Q: An arginine stands out on one of the helices in this site. The target is an HPr family phosphocarrier protein from Actinomycetes, and its partner is a 93-residue minibinder. How do they meet?

Target: MSASSELPVVLPVDLHARPAAALVRVVAGFSSTVEISQNGKQANARSVLAVIGLGARAGSTVVVRATGDDAEAALNAVASTLENTE

Starting binder: DDLSEIFRALEKLAAKIPNKELRELFLKVIKEIKSDADSPREMFDILSLLFQEILMAPPGKFFGDDDEKYYEFRDELIKIMKVFEKKIEKLLQ

A model of the two together, with the target as the first chain:
């Protein structure tokens, strides 16, 4: 019974095209809405344009928020993807 | 054998997007695909995600109320992606 969850994630690399694409592909496997936020900007994690548009840099923190029936699983998968991306 | 023409065509196509912020973001994505991807197949796969996002975008996102220019843009993108796919097929043979 989790409708909404969020988690801060420290990026190991800039959130460029390859990590953004990996993220979009992972989120496609879940029904939850996933949002990535930094510095007052938000990106729908299903949009490769929006994710790259954040301009999030290596070493900085983004907040991942997932809402939906599979939110906790989606959040964990997204956090793992971001942490293992290069 | 050269993907330079494909990426130049994508850059010229992006330049036609009237919204400055979306145009610059499209160009940024193209540059990142060139520098980040490990292979022509990966470049194509990432570009395909961008293409899918464009096809599914709300009406007017890229070209406002100019639907004809949007469809011209989309048709040109389709042509570029088909040429890219053929180049990848040749590289695999």
């Amino acid at each position: 019974m989790s409708a909404s969850s969020e988690l801060p994630v420290v990026l190991p690399v800039d959130l460029h095209a390859r990590p953004a694409a990996a993220l979009v592909r992972v989120v496609a496997g879940f029904s939850s809405t996933v949002e990535i936020s930094q510095n007052g900007k938000q990106a729908n994690a299903r949009s490769v344009l929006a994710v790259i548009g954040l301009g999030a840099r290596a070493g900085s923190t983004v907040v991942v928020r997932a809402t939906g029936d599979d939110a906790e699983a989606a959040l964990n998968a997204v956090a793992s993807t971001l942490e293992n991306t290069e | 054998d050269d993907l330079s023409e494909i990426f130049r065509a994508l850059e010229k196509l992006a330049a036609k997007i009237p919204n400055k912020e979306l145009r610059e973001l499209f160009l940024k994505v193209i540059k990142e695909i060139k520098s980040d991807a490990d292979s022509p197949r990966e470049m194509f796969d990432i570009l395909s995600l961008l293409f899918q996002e464009i096809l599914m975008a709300p009406p007017g996102k890229f070209f406002g109320d100019d639907d004809e220019k949007y469809y011209e843009f989309r048709d040109e993108l389709i042509k570029i992606m088909k040429v890219f796919e053929k180049k990848i097929e040749k590289l695999l043979q």

A: That arginine is target Arg18, salt-bridged to binder Asp38 and Glu42. The binder's second and third helices also cover target His16, Ala17 and a hydrophobic patch of Val48, Leu49 and Ile52. All structures and binding changes here are computed, not measured. Each round alters the template, the best binder so far.

Q: Tell me if L25F with D36M and D38N compromises binding.

A: Yes, predicted binding is badly compromised. Binder Phe25 keeps target Ile52 but loses target Leu49. Met36 gives up the hydrogen bond to target Ala17's backbone, and Asn38 the salt bridge to target Arg18. Any of these losses could contribute.

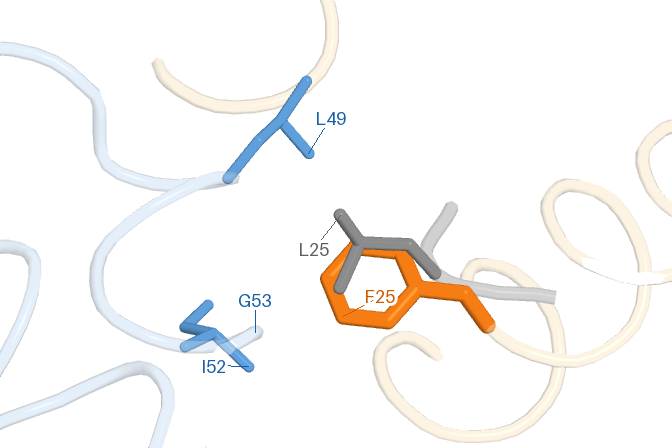
L25F beside target Leu49, Ile52 and Gly53, with the old side chain gray, the new one orange and target residues blue. Dashes in these pictures mark polar contacts in a single prediction; only those that persist from model to model count as bonds in the text.

Q: Does E32L with L49K and E53R favour binding or disfavour it?

A: It strongly disfavours it in the prediction, which finds no reliable arrangement. In the template, binder Glu32 and Glu53 hydrogen-bond to the target's backbone, and binder Leu49 rests against target Ala21 and Arg25. Neither glutamate's replacement can accept such bonds, and lysine may repel that arginine.

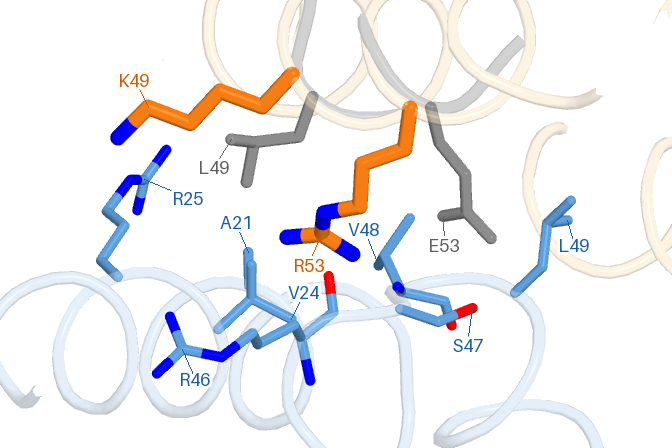
E53R and L49K, overlaid on the template's pose, near target Ala21, Arg25 and Ser47.

Q: Is K28P with I33M a neutral change for binding?

A: No, it's predicted to be detrimental. Binder Pro28 loses the lysine's contact with target Ile52, while Met33, like the isoleucine, only grazes target Ala17. Proline may distort the second helix, where binder Asp36 also loses its hydrogen bond to that alanine.

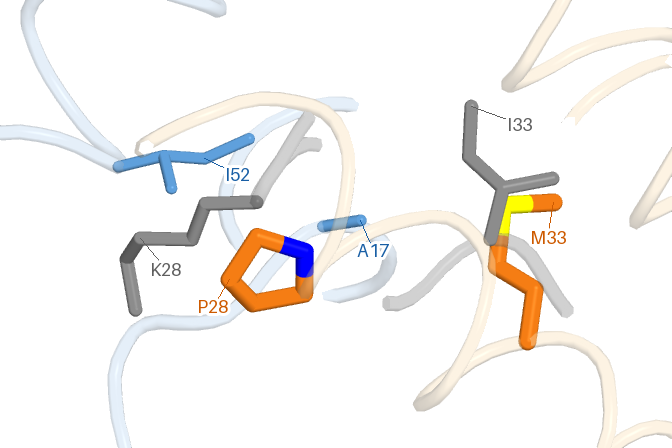
K28P and I33M with target Ala17 and Ile52.

Q: Tell me whether E32P with D38P leaves binding better or worse than the template's.

A: Far worse, as modelled, with no dependable placement of the binder. Prolines can supply neither Glu32's hydrogen bond to target Ala17 nor Asp38's salt bridge to target Arg18, and Pro32 probably strains its helix.

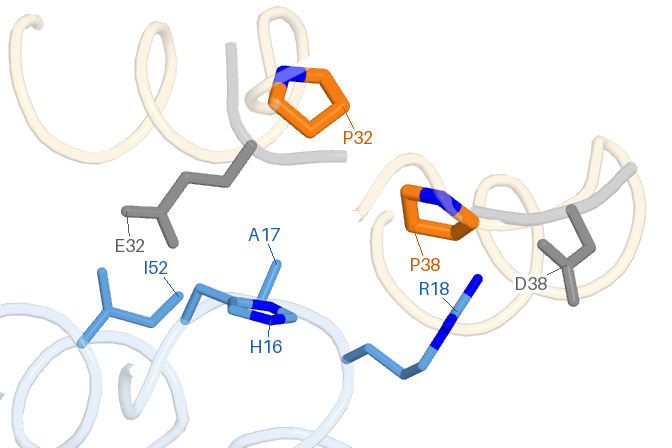
E32P and D38P near target His16, Ala17 and Arg18.

Q: Would you expect E32F with D36W and L49M to help the binder engage?

A: No, it should hinder engagement severely, and the modelled complex is too uncertain to show new contacts. Bulky rings replace the acids that hydrogen-bond to target Ala17, plausibly crowding a polar spot. The methionine's own effect can't be separated.

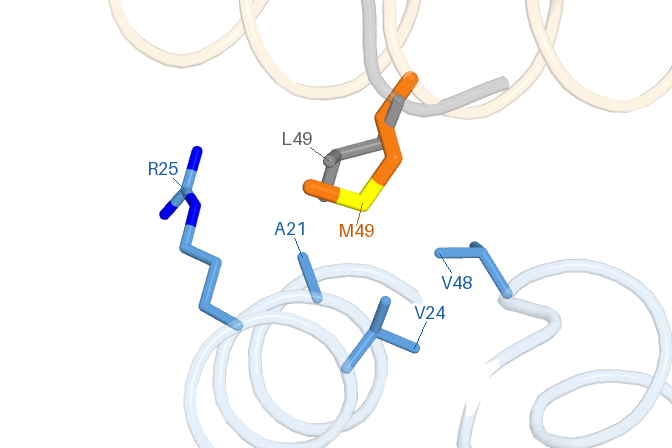
L49M among target Ala21, Val24, Arg25 and Val48.

Q: Tighter or looser binding after L25Q, I46F and E53L?

A: Much looser, by prediction, with no trustworthy binding geometry. Binder Leu53 cannot reproduce the glutamate's hydrogen bonds around target Ser47. Gln25 brings polarity to a position facing the hydrophobic patch, and Phe46 may be too large for the isoleucine's place against target Arg18 and Ala21.

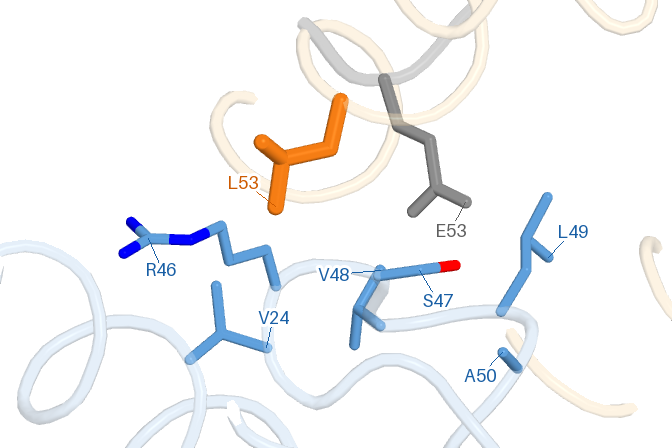
E53L, overlaid on the template's pose, near target Ser47, Val48 and Leu49.

Q: Tell me if L25I with A37W compromises binding.

A: Yes, computed binding suffers. Binder Ile25 still meets target Leu49 and Ile52, and Trp37, in a loop, finds no lasting partner. However, binder Lys28 and Val29 slip off Ile52, and Asp36 loses its bond to target Ala17, suggesting that the second helix shifts.

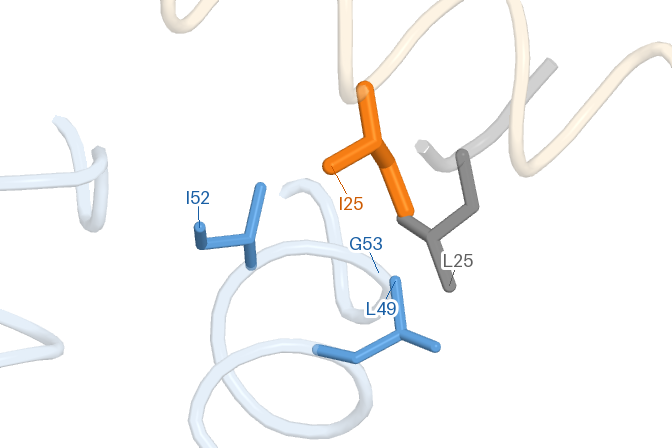
L25I beside target Leu49, Ile52 and Gly53.

Q: Does D38K with L49I favour binding or disfavour it?

A: It favours it, the prediction says, and this becomes the template. Binder Ile49 keeps target Ala21 and Arg25 and also reaches Val24 and Val48. That fuller packing may outweigh the apparent costs: binder Lys38 puts a positive charge beside target Arg18 in place of a salt bridge, and Asp36 loses its bond to target Ala17.

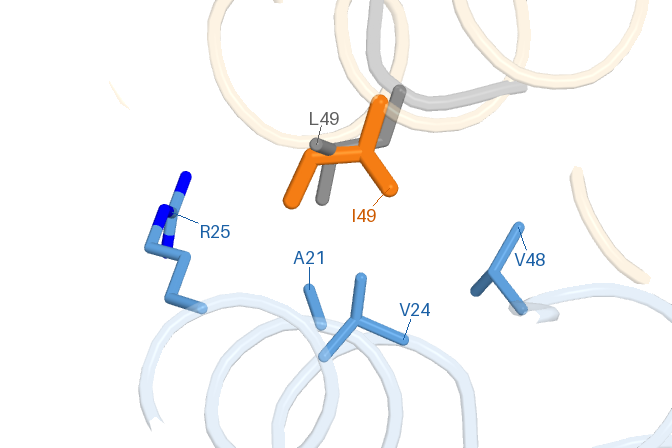
L49I among target Ala21, Val24, Arg25 and Val48.

Q: Is E32Q with E42I neutral as far as binding goes?

A: No, it's modelled as detrimental. Binder Gln32 packs less against target Ala17 but keeps the hydrogen bond. Ile42 abandons the salt bridge to target Arg18, which seems the likelier cost, even though binder Asp36 now pairs with that arginine.

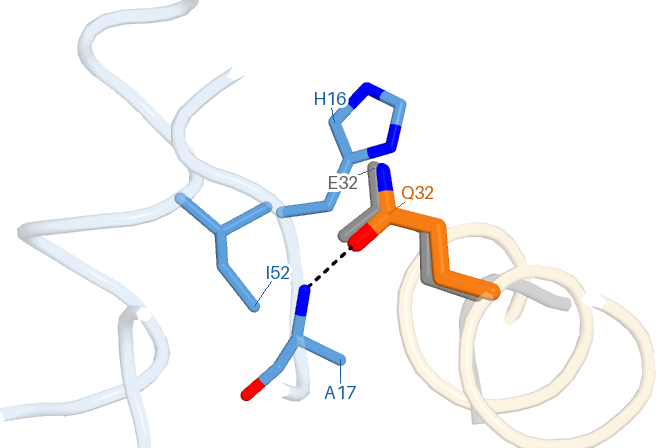
E32Q with target His16, Ala17 and Ile52.

Q: Tell me whether E53D with P58G leaves binding better or worse.

A: Worse, in the prediction, and the contacts don't explain why. Binder Asp53 retains the hydrogen bonds to target Ser47 and the backbone of Val48 and Leu49, while loop position 58 has no stable target contact before or after.

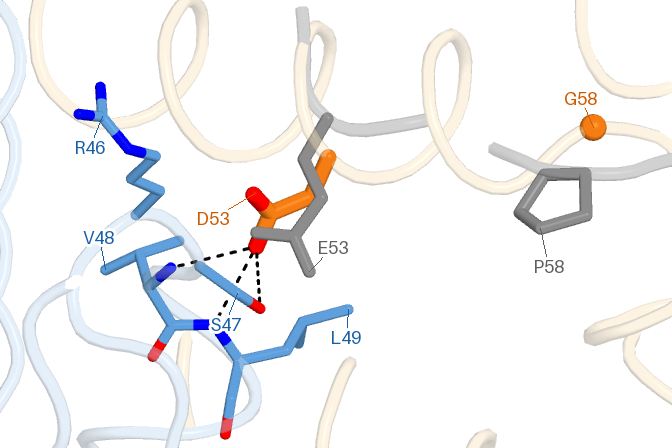
E53D and P58G with target Ser47, Val48 and Leu49.

Q: Would you expect E32P with D45V to help engagement?

A: No, it's expected to hinder it greatly. Binder Val45 gains packing against target Arg25, but Pro32 lets go of target His16 and Ala17, and binder Leu50 leaves target Val48. Losing the hydrogen bond at 32 while putting proline in a helix is a plausible cause.

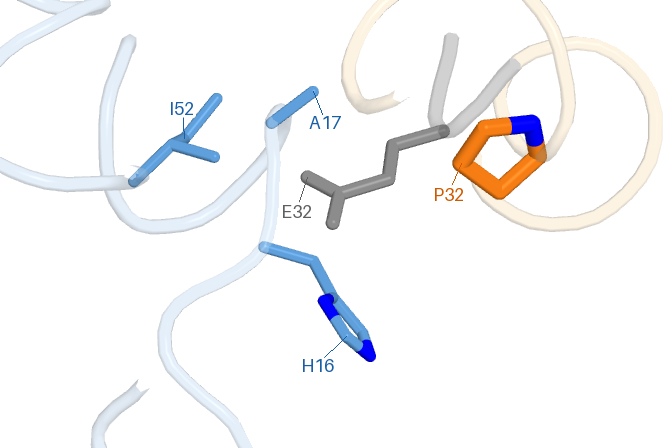
E32P near target His16, Ala17 and Ile52.

Q: Tighter or looser after E32Q, D36E and E53D?

A: Neither, really: predicted binding is about level, so the template stays. All three binder residues preserve their hydrogen bonds, as suits conservative substitutions. Glu36 adds packing against target His16, while Gln32 packs less against target Ala17 and binder Lys28 leaves target Ile52.

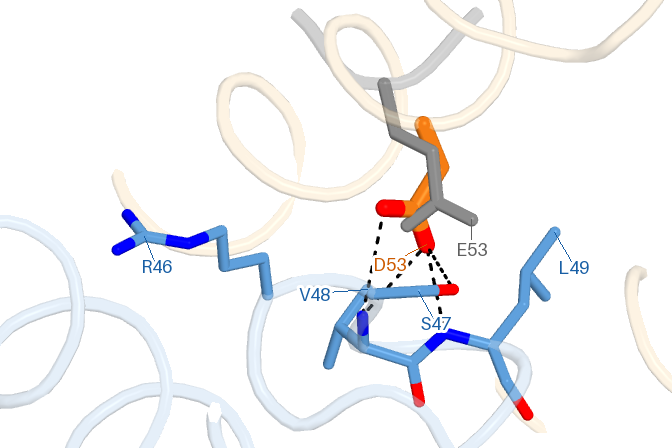
E53D beside target Ser47, Val48 and Leu49.

Q: Tell me if E32Q with E42N compromises binding.

A: Yes, modelled binding weakens. Binder Gln32 holds its hydrogen bond, but uncharged Asn42 only brushes target Arg18, and Asp36 again picks up a salt bridge there. With both polar and hydrophobic replacements falling short alongside Gln32, the charge and reach of Glu42 appear to matter.

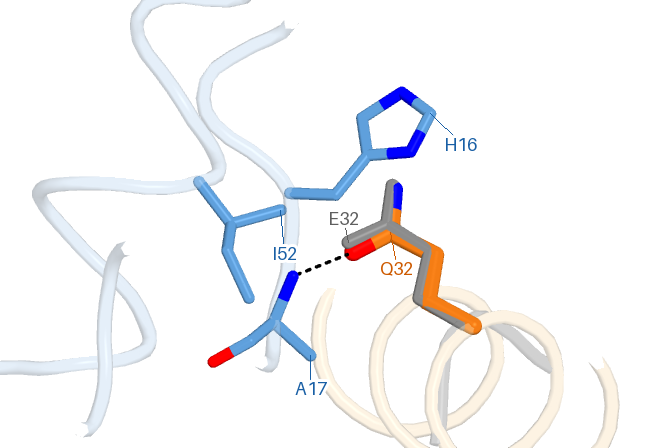
E32Q beside target His16, Ala17 and Ile52.

Q: Does V29T with E32Q and D36E favour binding or disfavour it?

A: It favours it, as computed, and all three enter the template. Binder Thr29 meets target Ile52 as valine does, and Gln32 keeps the bond to target Ala17. Glu36 leaves target Arg18 and adds packing to its hydrogen bond with target His16. That closer fit may help, though no substitution is isolated.

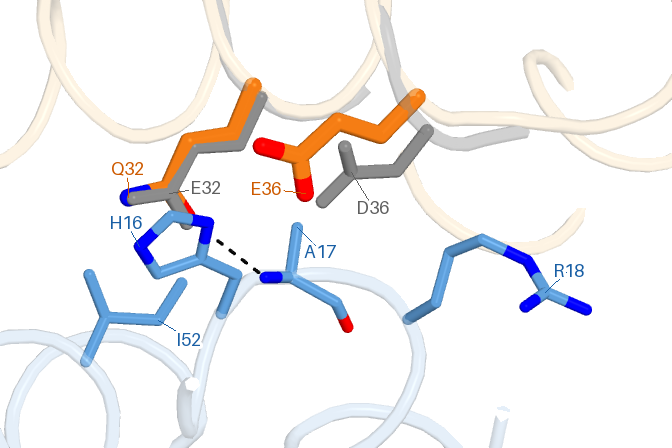
E32Q and D36E near target His16, Ala17 and Arg18.

Q: Is L25R with K28E and K38E a neutral change?

A: No, it's detrimental to predicted binding, although binder Glu38 restores a salt bridge with target Arg18. Arg25 gains a hydrogen bond to target Leu49's backbone, but both it and Glu28 lose target Ile52. Uncovering that hydrophobic side chain may cost more than the polar contacts return.

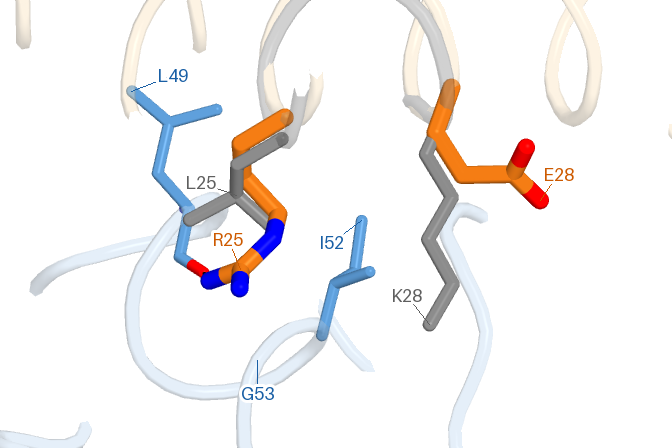
L25R and K28E with target Leu49, Ile52 and Gly53.

Q: Tell me whether F26V with G60K and E68K leaves binding better or worse than the template's.

A: Better, by prediction, so these are carried forward. Binder Val26 settles against target Leu49, which the phenylalanine hardly reaches, though binder Lys28 loses target Ile52. Neither new lysine contacts the target consistently. The valine is the visible explanation, but the lysines could act through the fold or overall charge.

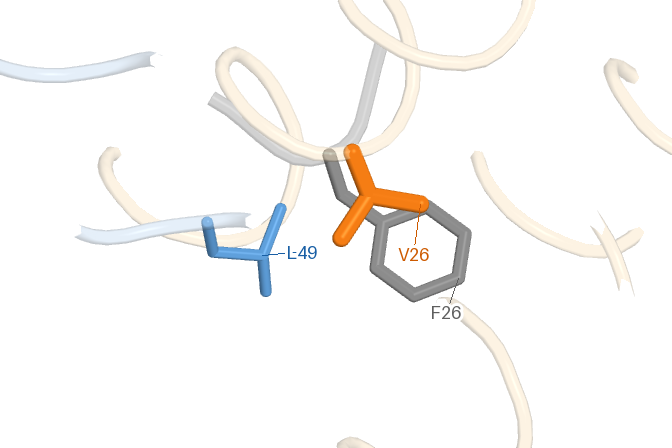
F26V beside target Leu49.

Q: Would you expect T29K with K38I and I54V to help engagement?

A: No, it should hinder it severely, and no credible complex is predicted. In the template, binder Thr29 lies against target Ile52, where a long, charged lysine may not fit. Ile38 alters a contact with target Arg18, and Val54 trims a residue that only skims target Leu49, so the cause remains uncertain.

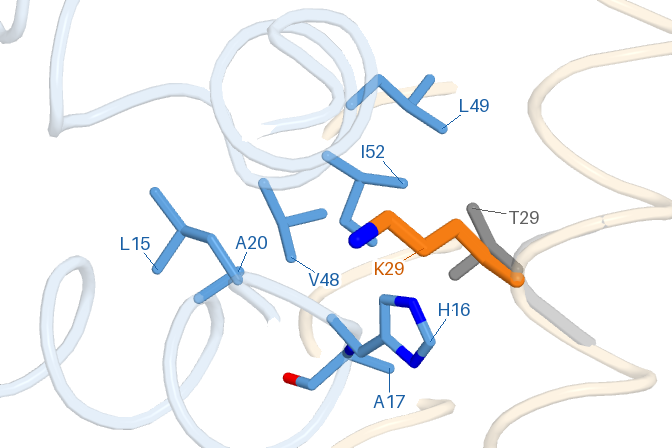
T29K, overlaid on the template's pose, near target Ala17, Val48 and Ile52.

Q: Which design comes out best overall?

A: The one carrying F26V, V29T, E32Q, D36E, D38K, L49I, G60K and E68K. It is predicted to bind far better than the starting design, with a confidently modelled interface.

Its sequence: DDLSEIFRALEKLAAKIPNKELRELVLKTIKQIKSEAKSPREMFDILSILFQEILMAPPKKFFGDDDKKYYEFRDELIKIMKVFEKKIEKLLQ

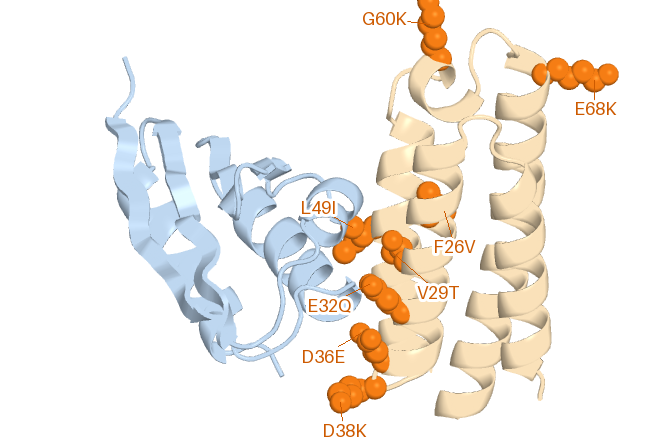
The final complex, with the target pale blue, the binder pale orange and side chains that differ from the start as orange spheres.

Q: What does this target want from a binder?

A: The predictions favour hydrophobic packing flanked by polar anchors. Binder Leu25, Val26, Leu50 and Phe62 surround target Leu49, and a small branched residue at 29 covers target Ile52. Binder Ile46 and Ile49 lie along the helix bearing target Ala21, with Ile49 reaching target Val24 and Val48.

For the anchors, they favour glutamine or glutamate at binder 32 for target Ala17's backbone, and glutamates at 36 for target His16, at 42 for target Arg18 and at 53 for target Ser47 and the adjoining backbone. Binder Asp45 pairs with target Arg25, whereas an acid at 38 appears dispensable.

They disfavour prolines in the second helix, hydrophobic replacements for the anchors, and long polar or charged side chains at binder 25, 29 and 49. Because the substitutions come in groups, each of these preferences is an inference.